Minibinder mutations against a Stegomyia Pol polyprotein beta-barrel domain protein

The target was a Stegomyia protein annotated as containing a beta-barrel domain like that of the retrovirus-related Pol polyprotein from transposon TNT 1-94. The sequence used may be a single domain of it.

Target sequence: MVQHGRCNANEWIFDSGTSSHMCREKAILKEAKEVSDSVAVANSMETPVVAKGNVTIKVDVGGATEILDVSEVLCIPDLAMNLLSVHKICSRGHRVVFTNDVCKVIDRSGHVVAVGEQQGGLYRLRQSGRNVTCMTAPKEDIG

Its site was made mostly of strands and loops, and the starting design was a 67-residue minibinder that laid two helices across them.

Starting sequence: MEDERARRRELLRRLYAILRELQSFFQEFLVRSGGNDEEIRRIIEEMSKFRIALLIIIKKIEEELEQ

Modelled complex:
């Protein structure tokens, strides 16, 4: 029996081909603006975009917890998993380096700011804590 | 009924295998091209749209199996 590699709904996968970051759930967006839009997926298909906003993710970089701010995230409820756009990351001046086991996001100064682990052919963002739940604990909500 | 659910599980297995092969293909294609070929960039964009469509189909099938 072959089990398929299903992502947790709150996990993020590095995607080499999309031009936009995409999430499954509106609840993780900060400063979300509801929209009534769509994106093309295959030639004859479109899928709804219901919101746009920003996401803050706690990530593990070399045993240290770092904060990853992801802007311009599209909420697409029909997706099976959340996607980080390698193209968008690179367009912001970062570099993404892939090896067999990991990928690394490297800023202009050469500092590694996020790591992806390869599992079942998919590179999963290495996250820390419980920010994989639908509602992240506010870091700046009160203040 | 049981045959229908078995067909859906087999379809999911094949769709996840296709997703894994697409990631491998993107890695090889990007390394080989160096990212400078306009035609290859277009192919990658279309394959990415296909990957997103697969993720949508996978979610639908998984939801049907949970009924």
């Amino acid at each position: 029996m072959v089990q398929h590699g299903r992502c947790n709904a709150n996990e993020w996968i590095f995607d080499s081909g999309t031009s936009s970051h995409m999430c499954r759930e509106k609840a993780i967006l900060k400063e979300a603006k509801e929209v009534s839009d769509s994106v093309a997926v295959a030639n004859s298909m479109e899928t709804p975009v219901v919101a746009k906003g920003n996401v803050t993710i706690k990530v593990d970089v070399g045993g240290a917890t770092e904060i990853l701010d992801v802007s311009e995230v599209l909420c697409i409820p029909d997706l099976a998993m959340n996607l980080l756009s390698v193209h968008k990351i690179c367009s912001r001046g970062h570099r993404v380096v892939f090896t067999n086991d990991v990928c690394k996001v490297i800023d202009r100064s050469g500092h590694v700011v996020a790591v992806g682990e390869q599992q079942g052919g998919l590179y999963r963002l290495r996250q820390s804590g419980r920010n994989v739940t639908c509602m992240t604990a506010p870091k700046e909500d009160i203040g | 009924m049981e045959d229908e659910r078995a067909r859906r599980r087999e379809l999911l297995r094949r769709l996840y295998a296709i997703l894994r092969e697409l990631q491998s293909f993107f890695q090889e294609f990007l390394v080989r091209s160096g990212g400078n070929d306009e035609e290859i960039r277009r192919i990658i964009e279309e394959m990415s749209k296909f990957r997103i469509a697969l993720l949508i189909i996978i979610k639908k099938i998984e939801e049907e199996l949970e009924q």

The first binder helix lay near target residues R6, F98, G120, G121 and Y123. The second ran past the target's D15 to T18, V41 and the stretch from P77 to L83. All structures were predicted, and every judgement of binding came from scoring those predictions, not from experiment. Each variant was made from the best design so far, called the template, and compared with it. Mutated positions always belong to the binder.

The first variant changed R to K at position 51, in the second helix, and ranked about level with the template. Lysine kept the salt bridge to the target's D15, though it no longer lay as closely against that residue. Either positive side chain apparently served, and the template kept its arginine.

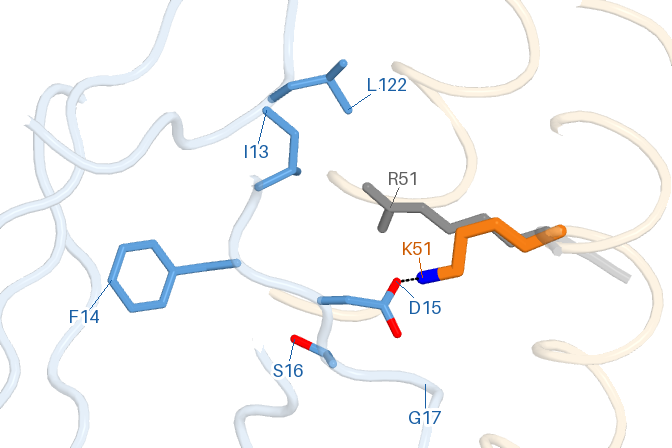
R to K at position 51 near target D15, S16 and G17, with the old side chain gray, the new one orange and target residues blue. Each close-up shows one of several predicted models, with close polar atoms joined by dashes; the text counts only contacts that most of the models share.

With S to G at position 48, the binder was about as likely to bind, by the model. Serine had rested on the target's G17 and T18 and hydrogen bonded to their backbone, whereas glycine only grazed them. Those bonds seemed dispensable, but the mutation was not adopted.

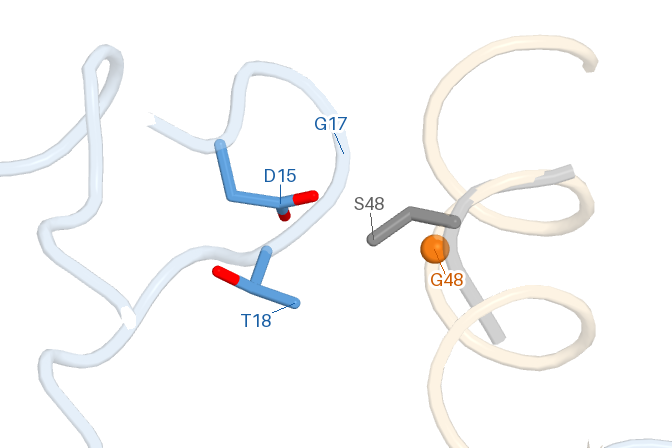
S to G at position 48, with target D15, G17 and T18.

The next variant combined R to V at position 13, S to H at 48, I to K at 58 and E to Y at 62. It ranked lower and was dropped. The model could not place it reliably on the target. Histidine may have crowded the target's G17 loop, and tyrosine could not replace the salt bridge from binder E62 to target R6, but no one mutation could be blamed.

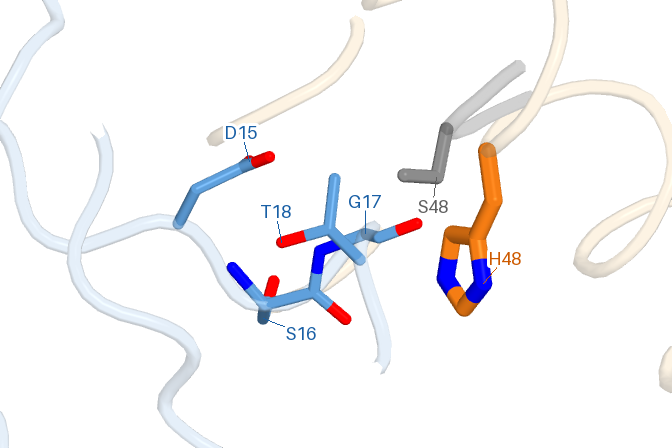
S to H at position 48, beside the target stretch from D15 to T18.

Changing I to N at position 56 made binding less likely, by the model. Isoleucine had fitted against the target's V41, T47 and D78, and with asparagine no dependable arrangement of the complex emerged. A polar amide was probably a poor substitute for a branched hydrocarbon in this partly nonpolar spot, so isoleucine stayed.

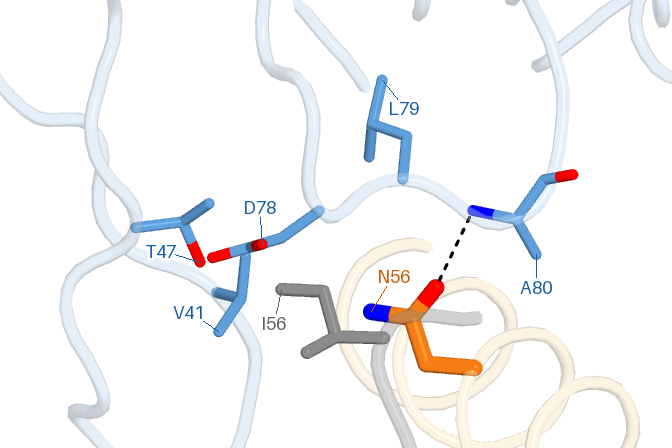
I to N at position 56, with target V41, T47 and D78 to A80.

A variant with F to E at position 50, I to L at 52 and A to Q at 53 ranked higher and became the template. Leucine kept isoleucine's contacts with target M22 and V41 and also reached T18 and L79. Glutamine extended past target V41 to A42, while position 50 remained at the fringe. Binder L55 also gained a backbone hydrogen bond with target A80. Fuller packing along the second helix may explain the gain, though the mutations were not tested separately.

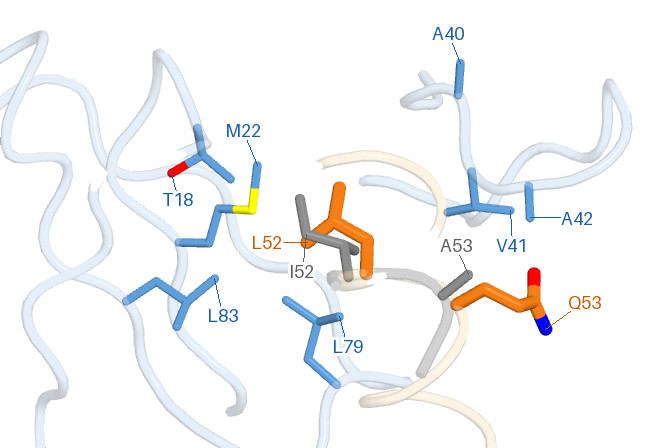
I to L at position 52 and A to Q at 53, among target T18, M22, V41, A42 and L79.

Q to L at position 27, in the first helix, left the ranking essentially unchanged. Glutamine had touched the target's aromatic F98 and Y123, and leucine held on to F98 alone. The more hydrophobic side chain brought no evident benefit here and was not kept.

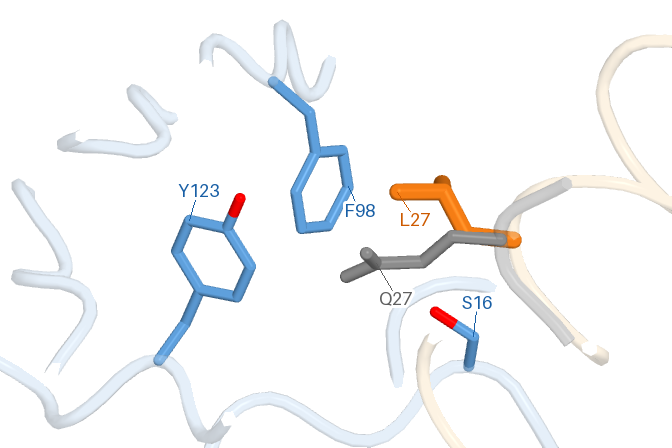
Q to L at position 27, with target S16, F98 and Y123.

Replacing F with E at position 26 also made little difference to the rank. The ring had covered target S16 and G17, while glutamate put a negative charge near the target's acidic D15. Elsewhere, binder Y16 and Q23 picked up target M81 and L122, perhaps offsetting the expected repulsion and other lost contacts. The template did not change.

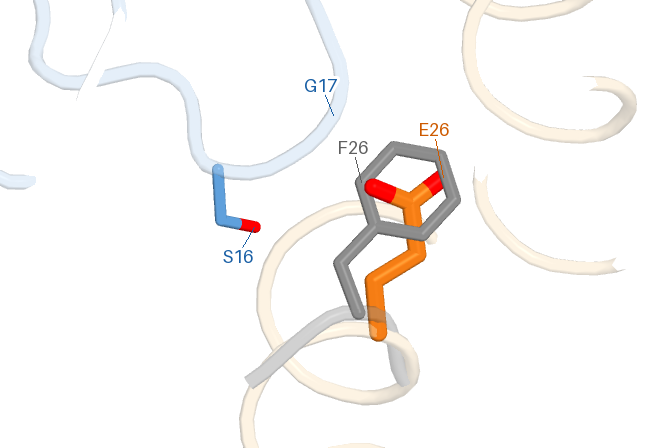
F to E at position 26, next to target S16 and G17.

Together, Q to E at position 27, E to R at 50, R to H at 51 and L to F at 52 ranked far lower. The prediction settled on no trustworthy binding mode. Histidine, being mostly uncharged, would be a poor partner for target D15, and phenylalanine may have been too bulky between target M22, V41 and L79. The whole set was discarded.

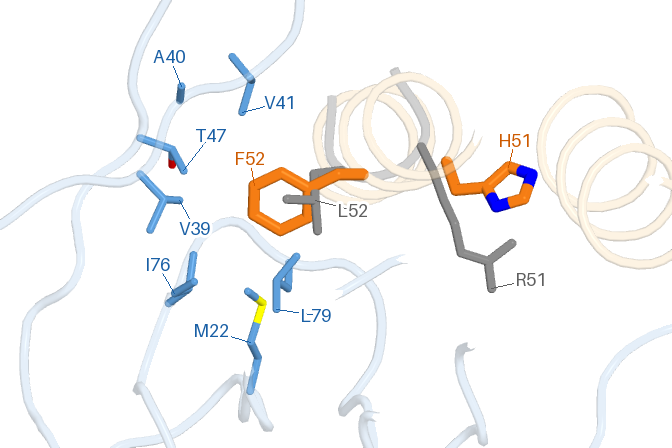
L to F at position 52 and R to H at 51, with target residues including M22, V41 and L79.

With I to S at position 40, the design was more likely to bind, by the model, and became the template. Neither side chain at this second-helix position made lasting contact with the target, so the interface contacts did not explain the gain.

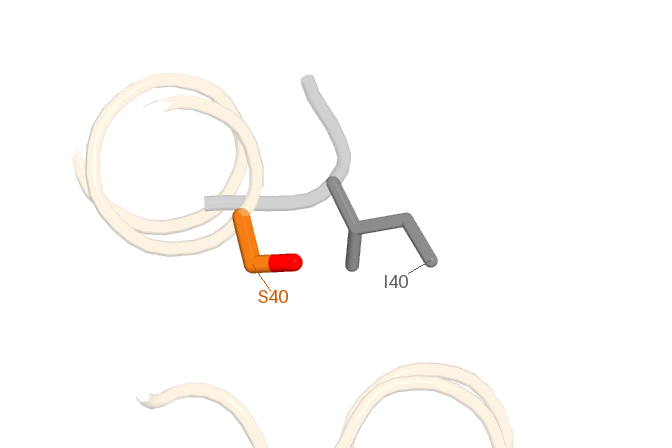
I to S at position 40, with no target residue near enough to be drawn.

The following variant carried Y to M at position 16, Q to M at 23, F to E at 26 and E to A at 66. It ranked higher, and all its mutations were carried forward. Glutamine at 23 had only skimmed the surface, but methionine settled against target D15 and L122, where its flexible nonpolar chain plausibly fitted better. Position 16 stayed marginal, binder E26 again sat near target D15, and alanine at 66 gave up a salt bridge with target R6. The gain came despite those unfavorable-looking charge changes and could be credited only to the set.

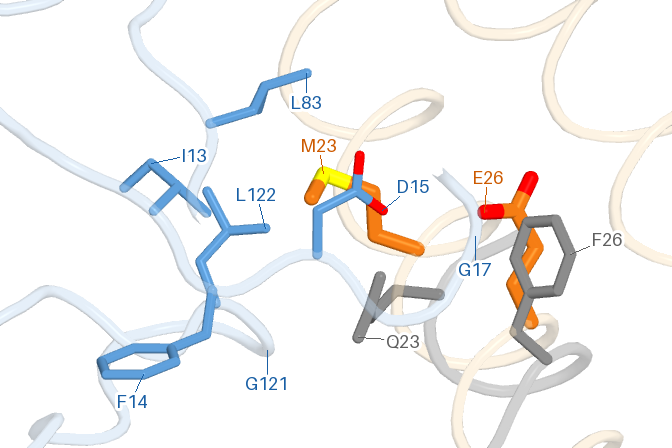
Q to M at position 23 and F to E at 26, with target D15, G17, G121 and L122.

Next, L to F at position 30 raised the rank and gave a new template. Leucine had touched only target S16. The larger ring kept that contact and reached the target's helical residues V86 and H87, probably filling space that leucine had left open. Binder S24 also gained a hydrogen bond to the backbone of target G121, and binder L52 touched target T18.

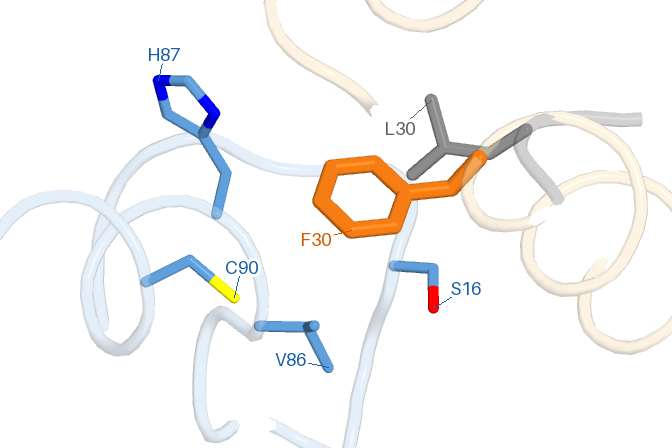
L to F at position 30, with target S16, V86, H87 and C90.

A variant with F to Q at position 30, K to V at 49 and K to W at 59 was far less likely to bind, by the model, and was set aside. Its placement on the target was uncertain. Besides removing the ring at 30, it replaced well-connected lysines: binder K49 had lain along target A40 and V41, and K59 along D78 to A80, with a hydrogen bond to the backbone of P77. Any of these losses could have mattered.

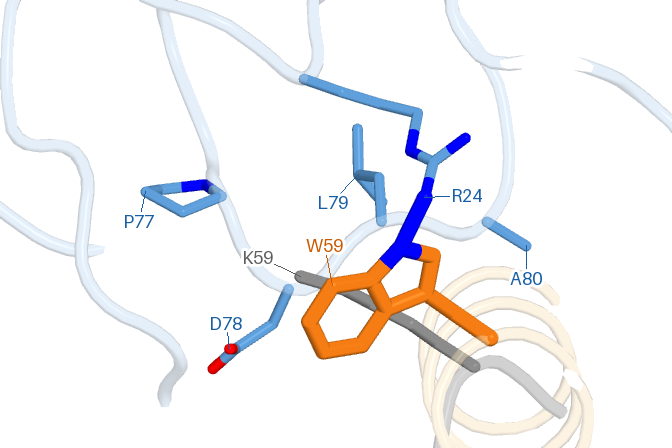
K to W at position 59, with target R24 and P77 to A80.

S to K at position 48 ranked below the template and was not retained. Lysine leaned on target G17 and T18 but lost serine's hydrogen bond to G17, and the binder's S24 bond to target G121 disappeared too. Since glycine had been tolerated here, the extra bulk or charge was a likelier cause than the missing hydroxyl.

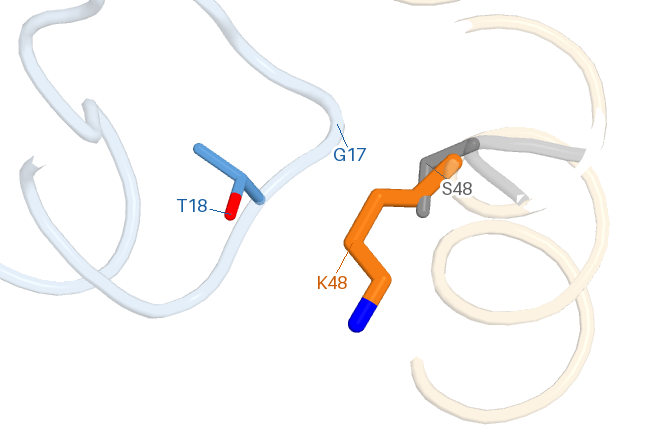
S to K at position 48, against target G17 and T18.

R to E at position 41 lowered the rank, so arginine remained. It had only brushed target H87, and glutamate made no persistent contact. The binder's S24 and L52 lost their links to target G121 and T18, hinting at a shift in position, but the local contacts offered little explanation.

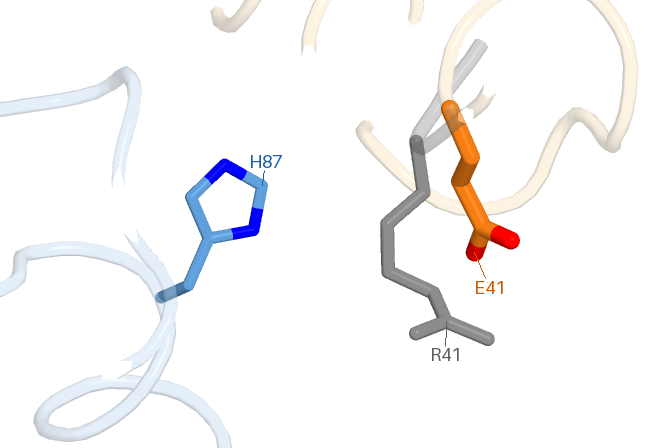
R to E at position 41, with target H87.

Combining R to L at position 51, Q to R at 53, I to V at 58 and K to Y at 59 gave a variant that ranked far lower. Leucine could not form the salt bridge with target D15. Tyrosine still covered target D78 to A80 but lost the hydrogen bond to P77. Valine kept target A80, and arginine at 53 added M45. The lost polar anchors were plausible causes, although neither was isolated, and the template stood.

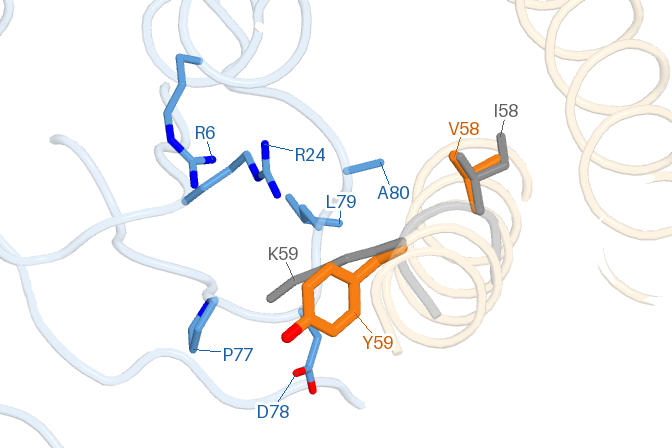
K to Y at position 59 and I to V at 58, with target R24 and P77 to A80.

With R to E at position 9, Q to L at 27, E to P at 38 and R to K at 51, binding became more likely, by the model, and this variant took over as the template. Leucine at 27 now touched both target F98 and Y123, and the backbone at binder positions 26 and 27 hydrogen bonded to target S16. Lysine at 51 lay against target D15 and kept the salt bridge. Positions 9 and 38 stayed clear of the target. The mutations at 27 and 51 had each been neutral on earlier templates, so the gain may have depended on the changed background or on the distant mutations.

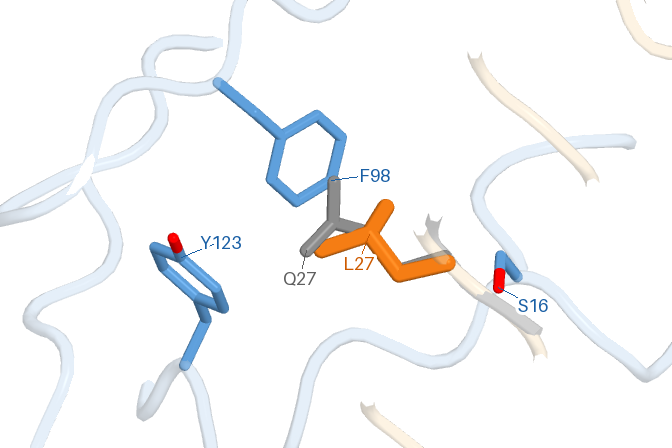
Q to L at position 27, beside target S16, F98 and Y123.

G to D at position 35, Q to E at 53, L to D at 55 and E to R at 62 together ranked far lower and were rejected. Aspartate at 35, in the binder's loop, gained a hydrogen bond to target H87, and contacts at 53 were unchanged, while 62 stayed peripheral. Aspartate at 55 lost leucine's contacts with target M81 and L83 and lay against L79 and A80. Placing a charge in that hydrophobic patch was a plausible main cost.

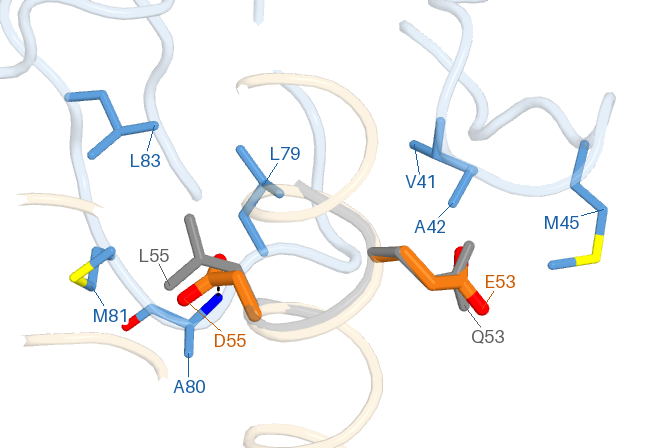
L to D at position 55 and Q to E at 53, with target V41, A42, L79, M81 and L83.

On its own, L to F at position 55 left the binder less likely to bind, by the model, and leucine was kept. The ring retained target M81 and L83 and the backbone bond with A80, and also reached L79, but binder L52 lost its own contact with L79. The patch seemed to need leucine's size and shape as well as a hydrophobic side chain.

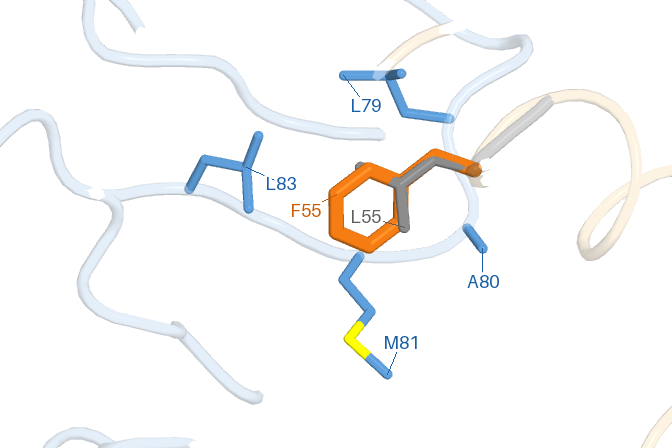
L to F at position 55, among target L79, A80, M81 and L83.

A variant with F to Y at position 30, G to A at 35, K to S at 51 and L to N at 52 ranked lower and was not adopted. Tyrosine kept the ring's contacts with target S16 and V86 and added H87, while alanine at 35 lost a glancing contact with H87. Serine was too short and uncharged to pair with target D15, and asparagine held target M22 and L79 only loosely. Those losses on the second helix were the likeliest explanation.

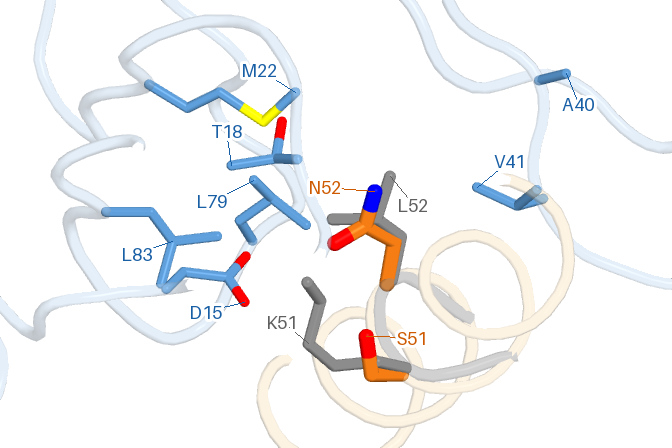
L to N at position 52 and K to S at 51, with target D15, M22, V41 and L79.

The best design overall was the template that last took in E9, L27, P38 and K51. It ranked far higher than the starting design, and its interface was predicted with confidence.

Final sequence: MEDERARREELLRRLMAILRELMSFELEFFVRSGGNDPESRRIIEEMSKEKLQLLIIIKKIEEELAQ

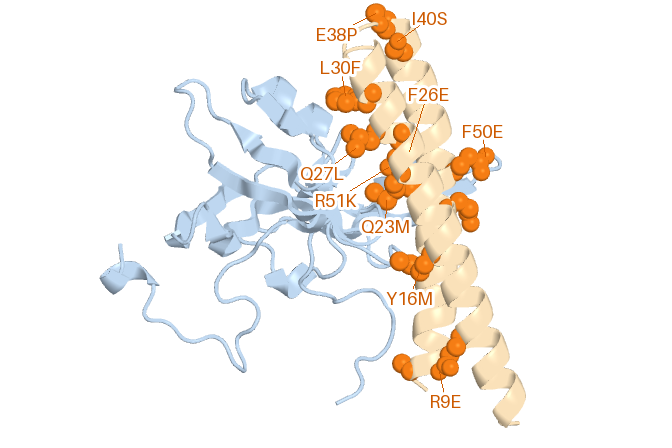
The whole final complex, with the target pale blue, the binder pale orange and side chains that differ from the start as orange spheres.

The predictions favored a hydrophobic core on the binder's second helix, with leucine at 52 against target M22 and L79, leucine at 55 against M81 and L83, and isoleucine at 56 against T47 and D78. Around that core they favored lysine or arginine at 51 for target D15, lysine at 59 along the target's P77 to A80 loop, a small residue at 48 beside target G17, and arginine over glutamate at 41. On the first helix, phenylalanine at 30, reaching target V86, had the clearest support. Methionine at 23 near target L122 and leucine at 27 near F98 and Y123 helped, if at all, only as parts of larger sets.

The predictions disfavored bulk at 48, an aromatic ring at 55 and a polar amide at 56. Variants that lost the positive charge at 51, replaced the lysine at 59, put phenylalanine or asparagine at 52 or placed aspartate at 55 also ranked lower, though always alongside other mutations.